Target, a DUF2750 domain-containing protein from Gammaproteobacteria: MSVEIIGDREFITSVQGQDGVWVLMAGQSLYALPAEGGRALPVWSSAEKAEVFAENLNQRGLSPVFVPMSNFLGADWLGSSSLQIVDVLASPRYGQESLTYTADELRAKLKT

Starting antibody Fv, with heavy (HC) and light (LC) chains each numbered sequentially: VH: EVQLLESGGGLVQPGGSLRLSCAASGFTFSDSGLSWVRQAPGKGLEWVSAIIIPLGLEYYADSVKGRFTISRDNSKNTLYLQMNSLRAEDTAVYYCAKDDGNDAYWGQGTLVTVSS VL: DIQMTQSPSSLSASVGDRVTITCRASQSVSYALNWYQQKPGKAPKLLIYAADDLKSGVPSRFSGSGSGTDFTLTISSLQPEDFATYYCQQNYNQRSRTFGQGTKVEIK

Folding the sequences together gives this model.
């Protein structure tokens, strides 16, 4: 069994259990990375993981924000045409390769 | 250039209603969270409500919960604050504000006066 | 809600003085702390974001420090245009973006 498959189940189970994901924001601005065709959105299974990631960034003043699953899967987030979220990074660790989903893949997995 | 312009303030009796508007320009409106902040005459700043985008969530100060509703119309680039069951202590200048994390923008405010 | 307490509530100072204003949060807000300046009849103006980062165009005599629960705004040499009311605001908790009660800086 690959590391990605094991990490996939741990992330999915965690965010389903808490019924949502954590993101980082600076003020009212979402922390996101550029990606081909849109943005890559890092999300975390806990506020602590998000804070540890943020501690390694040059940008300060970031705070973890909980997004309920119904909002995250909806038109304001993964379904948003204006945000253009194409990829989701699952509980990334600074300086390491991240478990990544396309927005469509993640939406499909979280609906089950 | 980011611009925020409030309107809809005025004199209203206790128990009455008003709807405030904030016309926005100079940024992608549908991607930005916005807040209402008020300041009673001679008093400090009080956060009232925010709409957090992309969260799609609305938050309210305890003093206004159940009476005020924040909303937006992306087609008009306009933020609203529907104020119901107004009280004398709601008398204030109401500001529309945007906090980008490294910058902040405010309108010039609109005065709401609640008196009998 | 995270309560923000500023100290002092007001102060009198002369041009050229070093002015220090403190802000205490009831729980950690990390670096998510803004400082605003407000003059009568005007909207607030951002001075400092992320606790210690100077907004573009703000004079270098303004500085911020601190993290967690204790924060300081310093004006190294007070100028005539600096007589105003100053507010801290935490933006760590998106559910309640509270302000301190303000500090009025007056001419002595």

All structures and outcomes here are computed predictions, not laboratory measurements.

## Mutant 1

Q: The starting design is the first template. HC Leu34 (CDR-H1) makes a backbone hydrogen bond with target Gln28, while LC Tyr92 (CDR-L3) hydrogen-bonds to target Glu51 and Ser63 and packs against Ser63 and Pro64. Is binding gained or reduced with HC L34F plus LC Y92F?

A: Greatly reduced, the prediction says, and no reliable complex emerges. Phe92 lacks the hydroxyl for bonding to Glu51, and Phe34 may crowd its surroundings, but their effects cannot be separated.

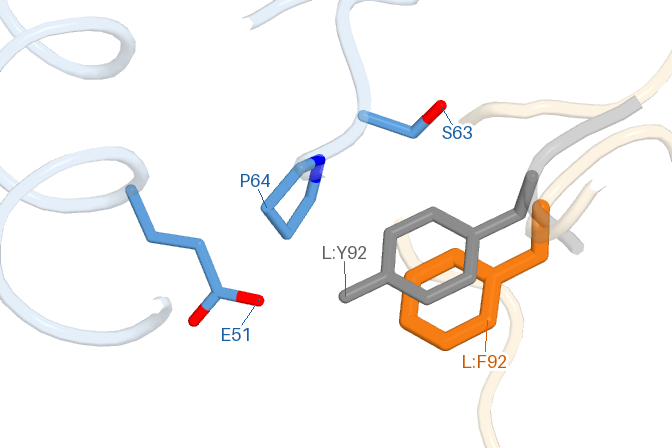
LC Y92F overlaid on the template's pose by target Glu51, Ser63 and Pro64, with the old side chain gray, the new one orange and the target blue. Throughout, dashed lines are the polar contacts of just the one model drawn; the text follows the consensus of the predictions, so the two can differ.

## Mutant 2

Q: HC Asp100 (CDR-H3) grazes target Ala26 and Ser29. Would HC D100I tighten or loosen the predicted grip?

A: Loosen it sharply, leaving the binder's placement uncertain. Such light contacts hardly explain this, though a branched hydrophobic residue may distort a loop suited to aspartate.

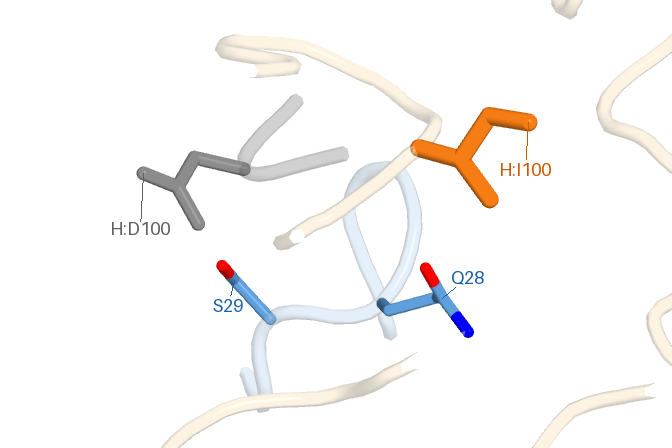
HC D100I overlaid on the template's pose near target Gln28 and Ser29.

## Mutant 3

Q: LC Tyr31 (CDR-L1) rests against Arg60 in a target loop. Does the LC Y31E variant hold on more tightly?

A: Seemingly not; its modelled grip loosens. Glu31 and LC Asp53 both form new salt bridges with Arg60, and HC Leu55 meets target Asp76. Exposed charge pairs may be worth less than an aromatic ring lying against the arginine.

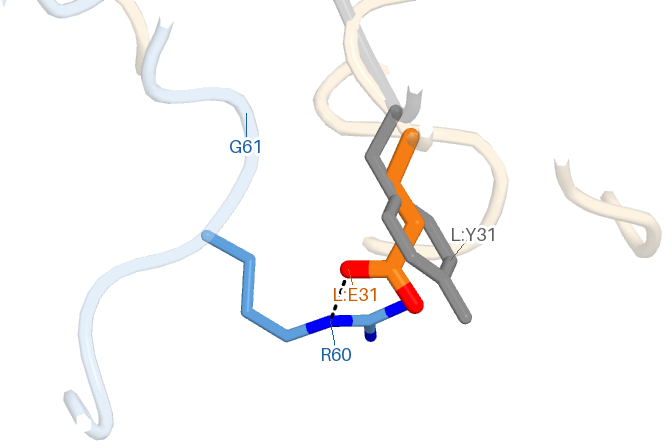
LC Y31E beside target Arg60 and Gly61.

## Mutant 4

Q: LC Asn91 (CDR-L3) only brushes target Gly27 and Ser63. Would LC N91T be a step backward?

A: No, a predicted step forward, and this becomes the template. Thr91 makes a backbone hydrogen bond with Ser63 as LC Tyr92 loses its own. Tyr92 now packs against target Glu51, and LC Gln94 bonds to Ser63. Compact, branched threonine may seat the loop better along this target strand.

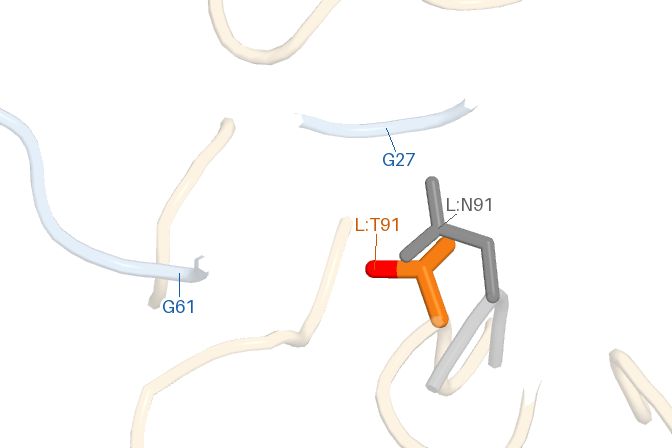
LC N91T near target Gly27 and Gly61.

## Mutant 5

Q: HC Gly56 (CDR-H2) lies just within reach of target Asn71, and HC Asp100 skims the target from Ala26 to Ser29. Does HC G56M plus HC D100R reduce affinity?

A: Yes, computed affinity falls steeply. Met56 packs against target Asp76, but Arg100 makes only faint contact, and HC Ser30 loses its hydrogen bond to target Ser82. Losing glycine's flexibility or reversing the charge at 100 could each be costly.

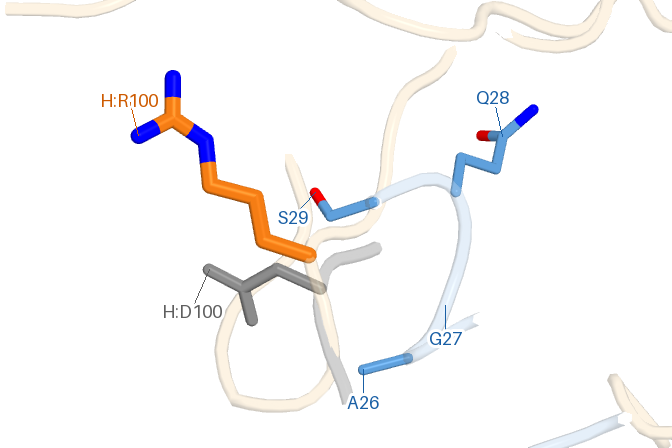
HC D100R beside target Ala26, Gly27, Gln28 and Ser29.

## Mutant 6

Q: HC Gly56 lightly touches target Asn71, as HC Lys98 (CDR-H3) does target Gln28 and Ser29. Is binding gained or reduced with HC G56M plus HC K98N?

A: Reduced, in the model. Met56 again reaches target Asp76, while Asn98 only grazes Gln28. HC Ser30 again loses its bond to target Ser82, and LC Tyr92 stops packing on target Glu51. The recurring loss casts suspicion on G56M, although it is never tested alone.

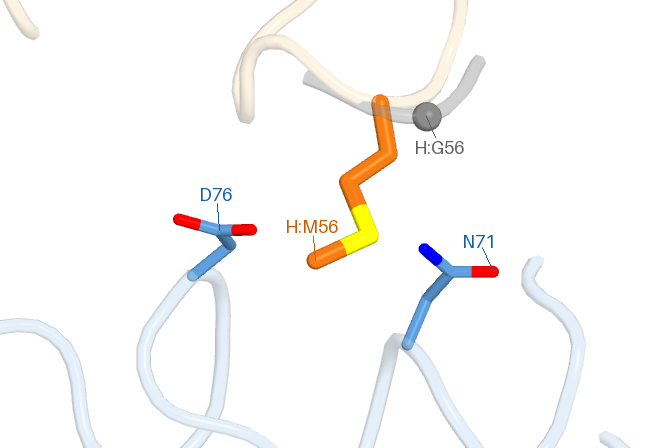
HC G56M near target Asn71 and Asp76.

## Mutant 7

Q: In CDR-H2, HC Ile52 scarcely reaches target Met25 and Val65, and HC Pro54 sits against target Asp76 and Trp77. Would HC I52L plus HC P54F tighten or loosen the grip?

A: Tighten it, by prediction, and both join the template. Leu52 packs against target Met25 and Gln28, and Phe54 against Met25, Leu30 and Leu83, though HC Asp99 loses a backbone hydrogen bond with Gln28. Together they probably fill this hydrophobic patch better; neither can claim sole credit.

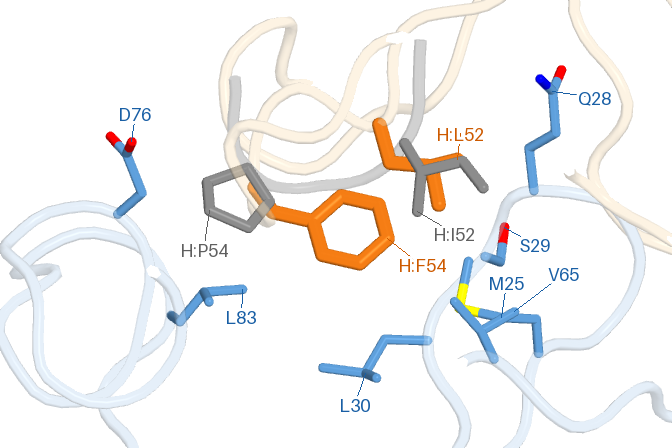
HC I52L and P54F among target Met25, Gln28, Leu30, Val65 and Leu83.

## Mutant 8

Q: HC Leu52 contacts target Met25 and Gln28, while LC Tyr92 bonds to target Glu51 and covers Ser63 and Pro64. Does the variant with HC L52I and LC Y92S hold on more tightly?

A: Seemingly not; its predicted grip is far looser. Ile52 makes only glancing contact and Ser92 none that lasts. HC Asp31 shifts from target Ser82 to Leu30, and HC Phe54 leaves target Leu83. Thinner packing by both chains is the likely cause.

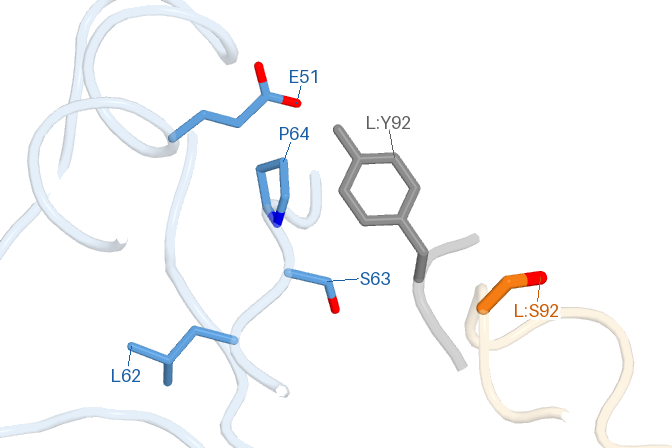
LC Y92S by target Glu51, Leu62, Ser63 and Pro64.

## Mutant 9

Q: HC Asp103 (CDR-H3) has no lasting contact with the target. Would HC D103S be a step backward?

A: Yes, predicted binding worsens greatly, with no dependable bound arrangement. Target contacts offer no explanation; the aspartate may support the loop from within the antibody.

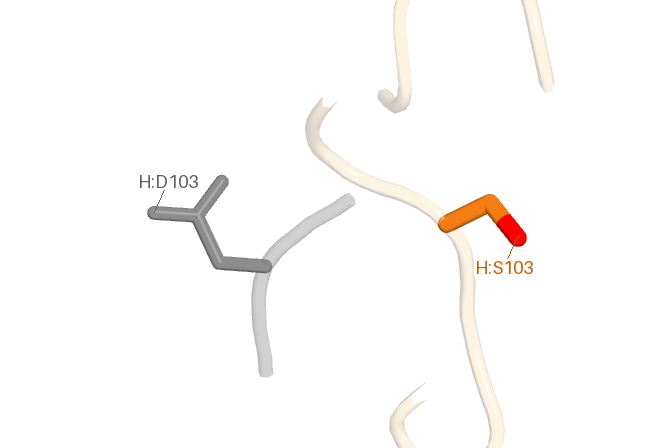
HC D103S overlaid on the template's pose, with no target residue near enough to draw.

## Mutant 10

Q: LC Thr91 makes a backbone hydrogen bond with target Ser63. Does LC T91Q reduce affinity?

A: Yes, modelled affinity decreases. Gln91 keeps that bond and LC Tyr92 regains its own, but HC Asp99 stops packing against target Gly27. With asparagine also behind threonine, the position seems to prefer a short, branched side chain to an amide.

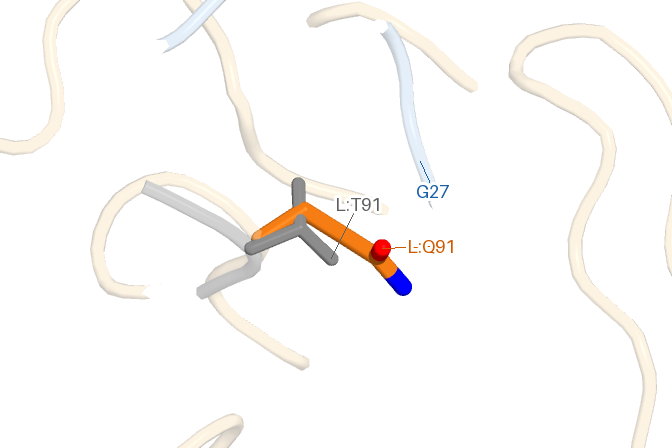
LC T91Q near target Gly27.

## Mutant 11

Q: LC Tyr92 hydrogen-bonds to Glu51 in a target helix and lies over target Ser63 and Pro64. Is binding gained or reduced with LC Y92H?

A: Reduced, as computed. His92 retains only the packing on Pro64. Tyrosine probably suits the site by combining a broad ring with a hydroxyl that reaches Glu51, which histidine, phenylalanine and serine cannot match.

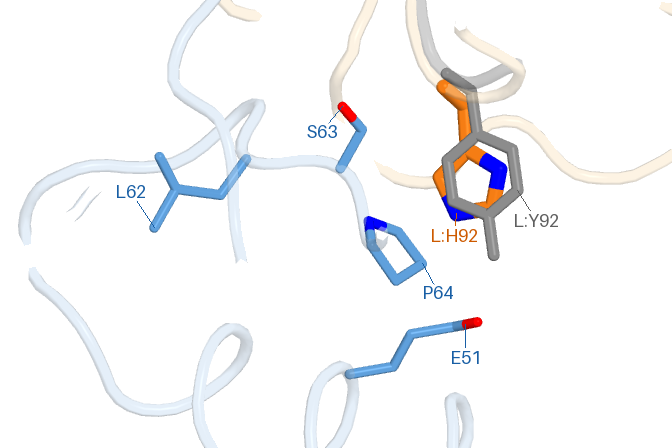
LC Y92H by target Glu51, Leu62, Ser63 and Pro64.

## Mutant 12

Q: LC Arg97 (CDR-L3) leans on target Gln28. Would LC R97K tighten or loosen the grip?

A: Loosen it greatly, according to the model, which finds no trustworthy complex. Lysine keeps the charge, so arginine's flat guanidinium group may be what matters, either against Gln28 or in organizing nearby antibody loops.

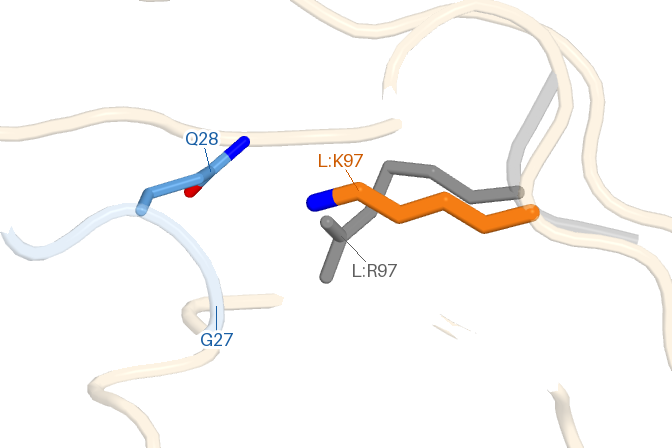
LC R97K overlaid on the template's pose near target Gly27 and Gln28.

## Mutant 13

Q: LC Ser30 (CDR-L1) makes no persistent target contact. Does the LC S30R variant hold on more tightly?

A: Seemingly yes; predicted binding improves, and Arg30 enters the template. It hydrogen-bonds to the backbone of target Leu62, apparently spanning a gap too wide for serine. Its positive charge may also suit nearby target Glu51 and Glu55.

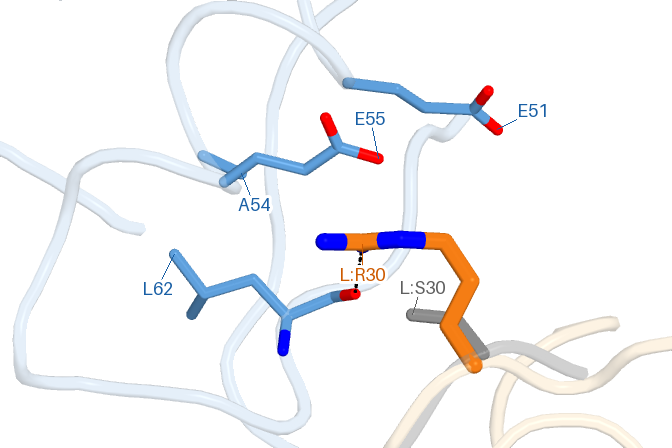
LC S30R near target Glu51, Ala54, Glu55 and Leu62.

## Mutant 14

Q: HC Thr28 (CDR-H1) brushes target Ser82, and LC Ala32 (CDR-L1) fits against target Gly61. Would HC T28I plus LC A32R be a step backward?

A: Yes, a large one in the prediction. Arg32 bonds to target Ser63 and the Leu62 backbone, and both it and LC Arg30 form salt bridges with target Glu51. However, Ile28 has no stable contact, HC Asp31 lets go of target Ser82, and HC Leu52 comes off target Gln28. Bulky Arg32 might displace the heavy chain, or Ile28 might disturb its own loop.

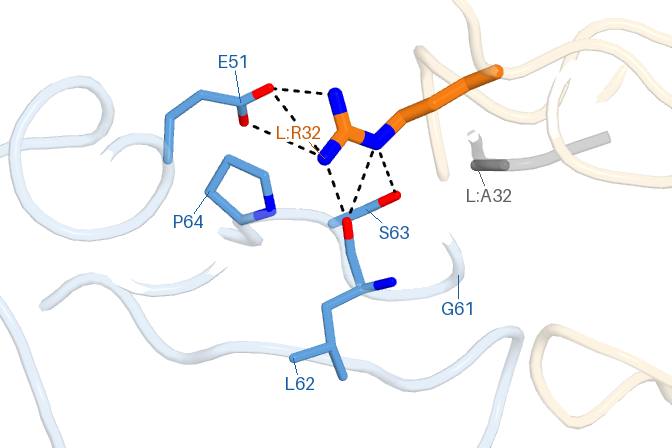
LC A32R among target Glu51, Gly61, Leu62, Ser63 and Pro64.

## Mutant 15

Q: HC Ser35 (CDR-H1) hydrogen-bonds to target Gln28, and HC Leu52 packs against that residue and target Met25. Does HC S35R plus HC L52F reduce affinity?

A: Yes, expected affinity drops sharply, and the complex cannot be modelled with confidence. Both replacements add bulk around Gln28, so crowding is plausible, though either could be responsible.

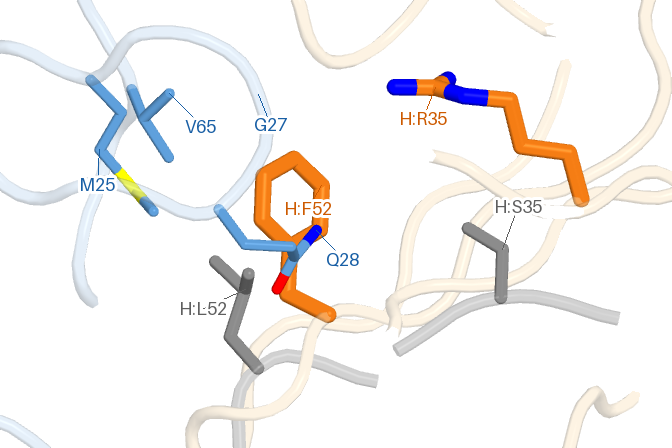
HC S35R and L52F near target Met25, Gly27, Gln28 and Val65.

## The resulting design

Mutant 13 is the best overall, carrying HC I52L, HC P54F, LC S30R and LC N91T. It is predicted to bind far better than the starting design, with a confidently modelled interface.

Final sequence: VH: EVQLLESGGGLVQPGGSLRLSCAASGFTFSDSGLSWVRQAPGKGLEWVSAILIFLGLEYYADSVKGRFTISRDNSKNTLYLQMNSLRAEDTAVYYCAKDDGNDAYWGQGTLVTVSS VL: DIQMTQSPSSLSASVGDRVTITCRASQSVRYALNWYQQKPGKAPKLLIYAADDLKSGVPSRFSGSGSGTDFTLTISSLQPEDFATYYCQQTYNQRSRTFGQGTKVEIK

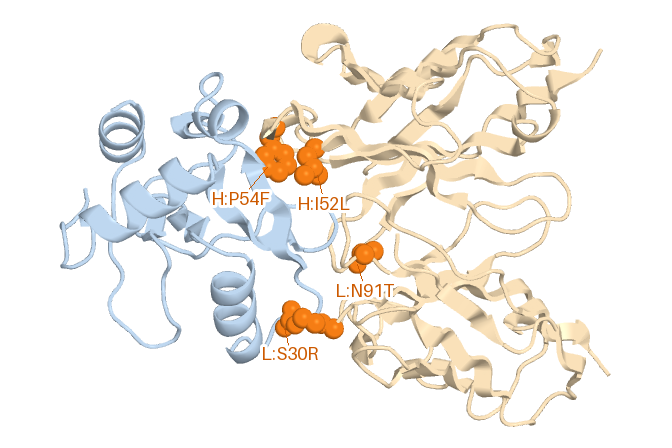
The final complex, with the target pale blue, the binder pale orange and side chains that differ from the start as orange spheres.

## What the target wants

The predictions favor a close fit around target Gln28, supplied by small, polar HC Ser35, the backbone of HC Asp99, HC Leu52 and LC Arg97. Beside it, they favor hydrophobic CDR-H2 side chains: Leu52 and Phe54 on target Met25, with Phe54 also reaching Leu30 and Trp77, and Leu55 and Leu57 covering Val67, Pro68 and Asn71. HC Asp31 and Asp100 add hydrogen bonds to target Ser82 and Ser29, respectively.

Along target Arg60 to Val65, the favored LC residues are long Arg30 for the Leu62 backbone, aromatic Tyr31 and acidic Asp52 for Arg60, compact Thr91 and polar Gln94 for Ser63, and Tyr92 for Pro64 and Glu51.

The predictions argue against replacing LC Tyr92, LC Arg97, HC Asp100 or even HC Asp103, which makes no steady target contact. Added bulk at HC 34, 35 and 56 or LC 32 is also suspect, though tested only in pairs. Extra salt bridges do not ensure better predicted binding when existing packing is lost.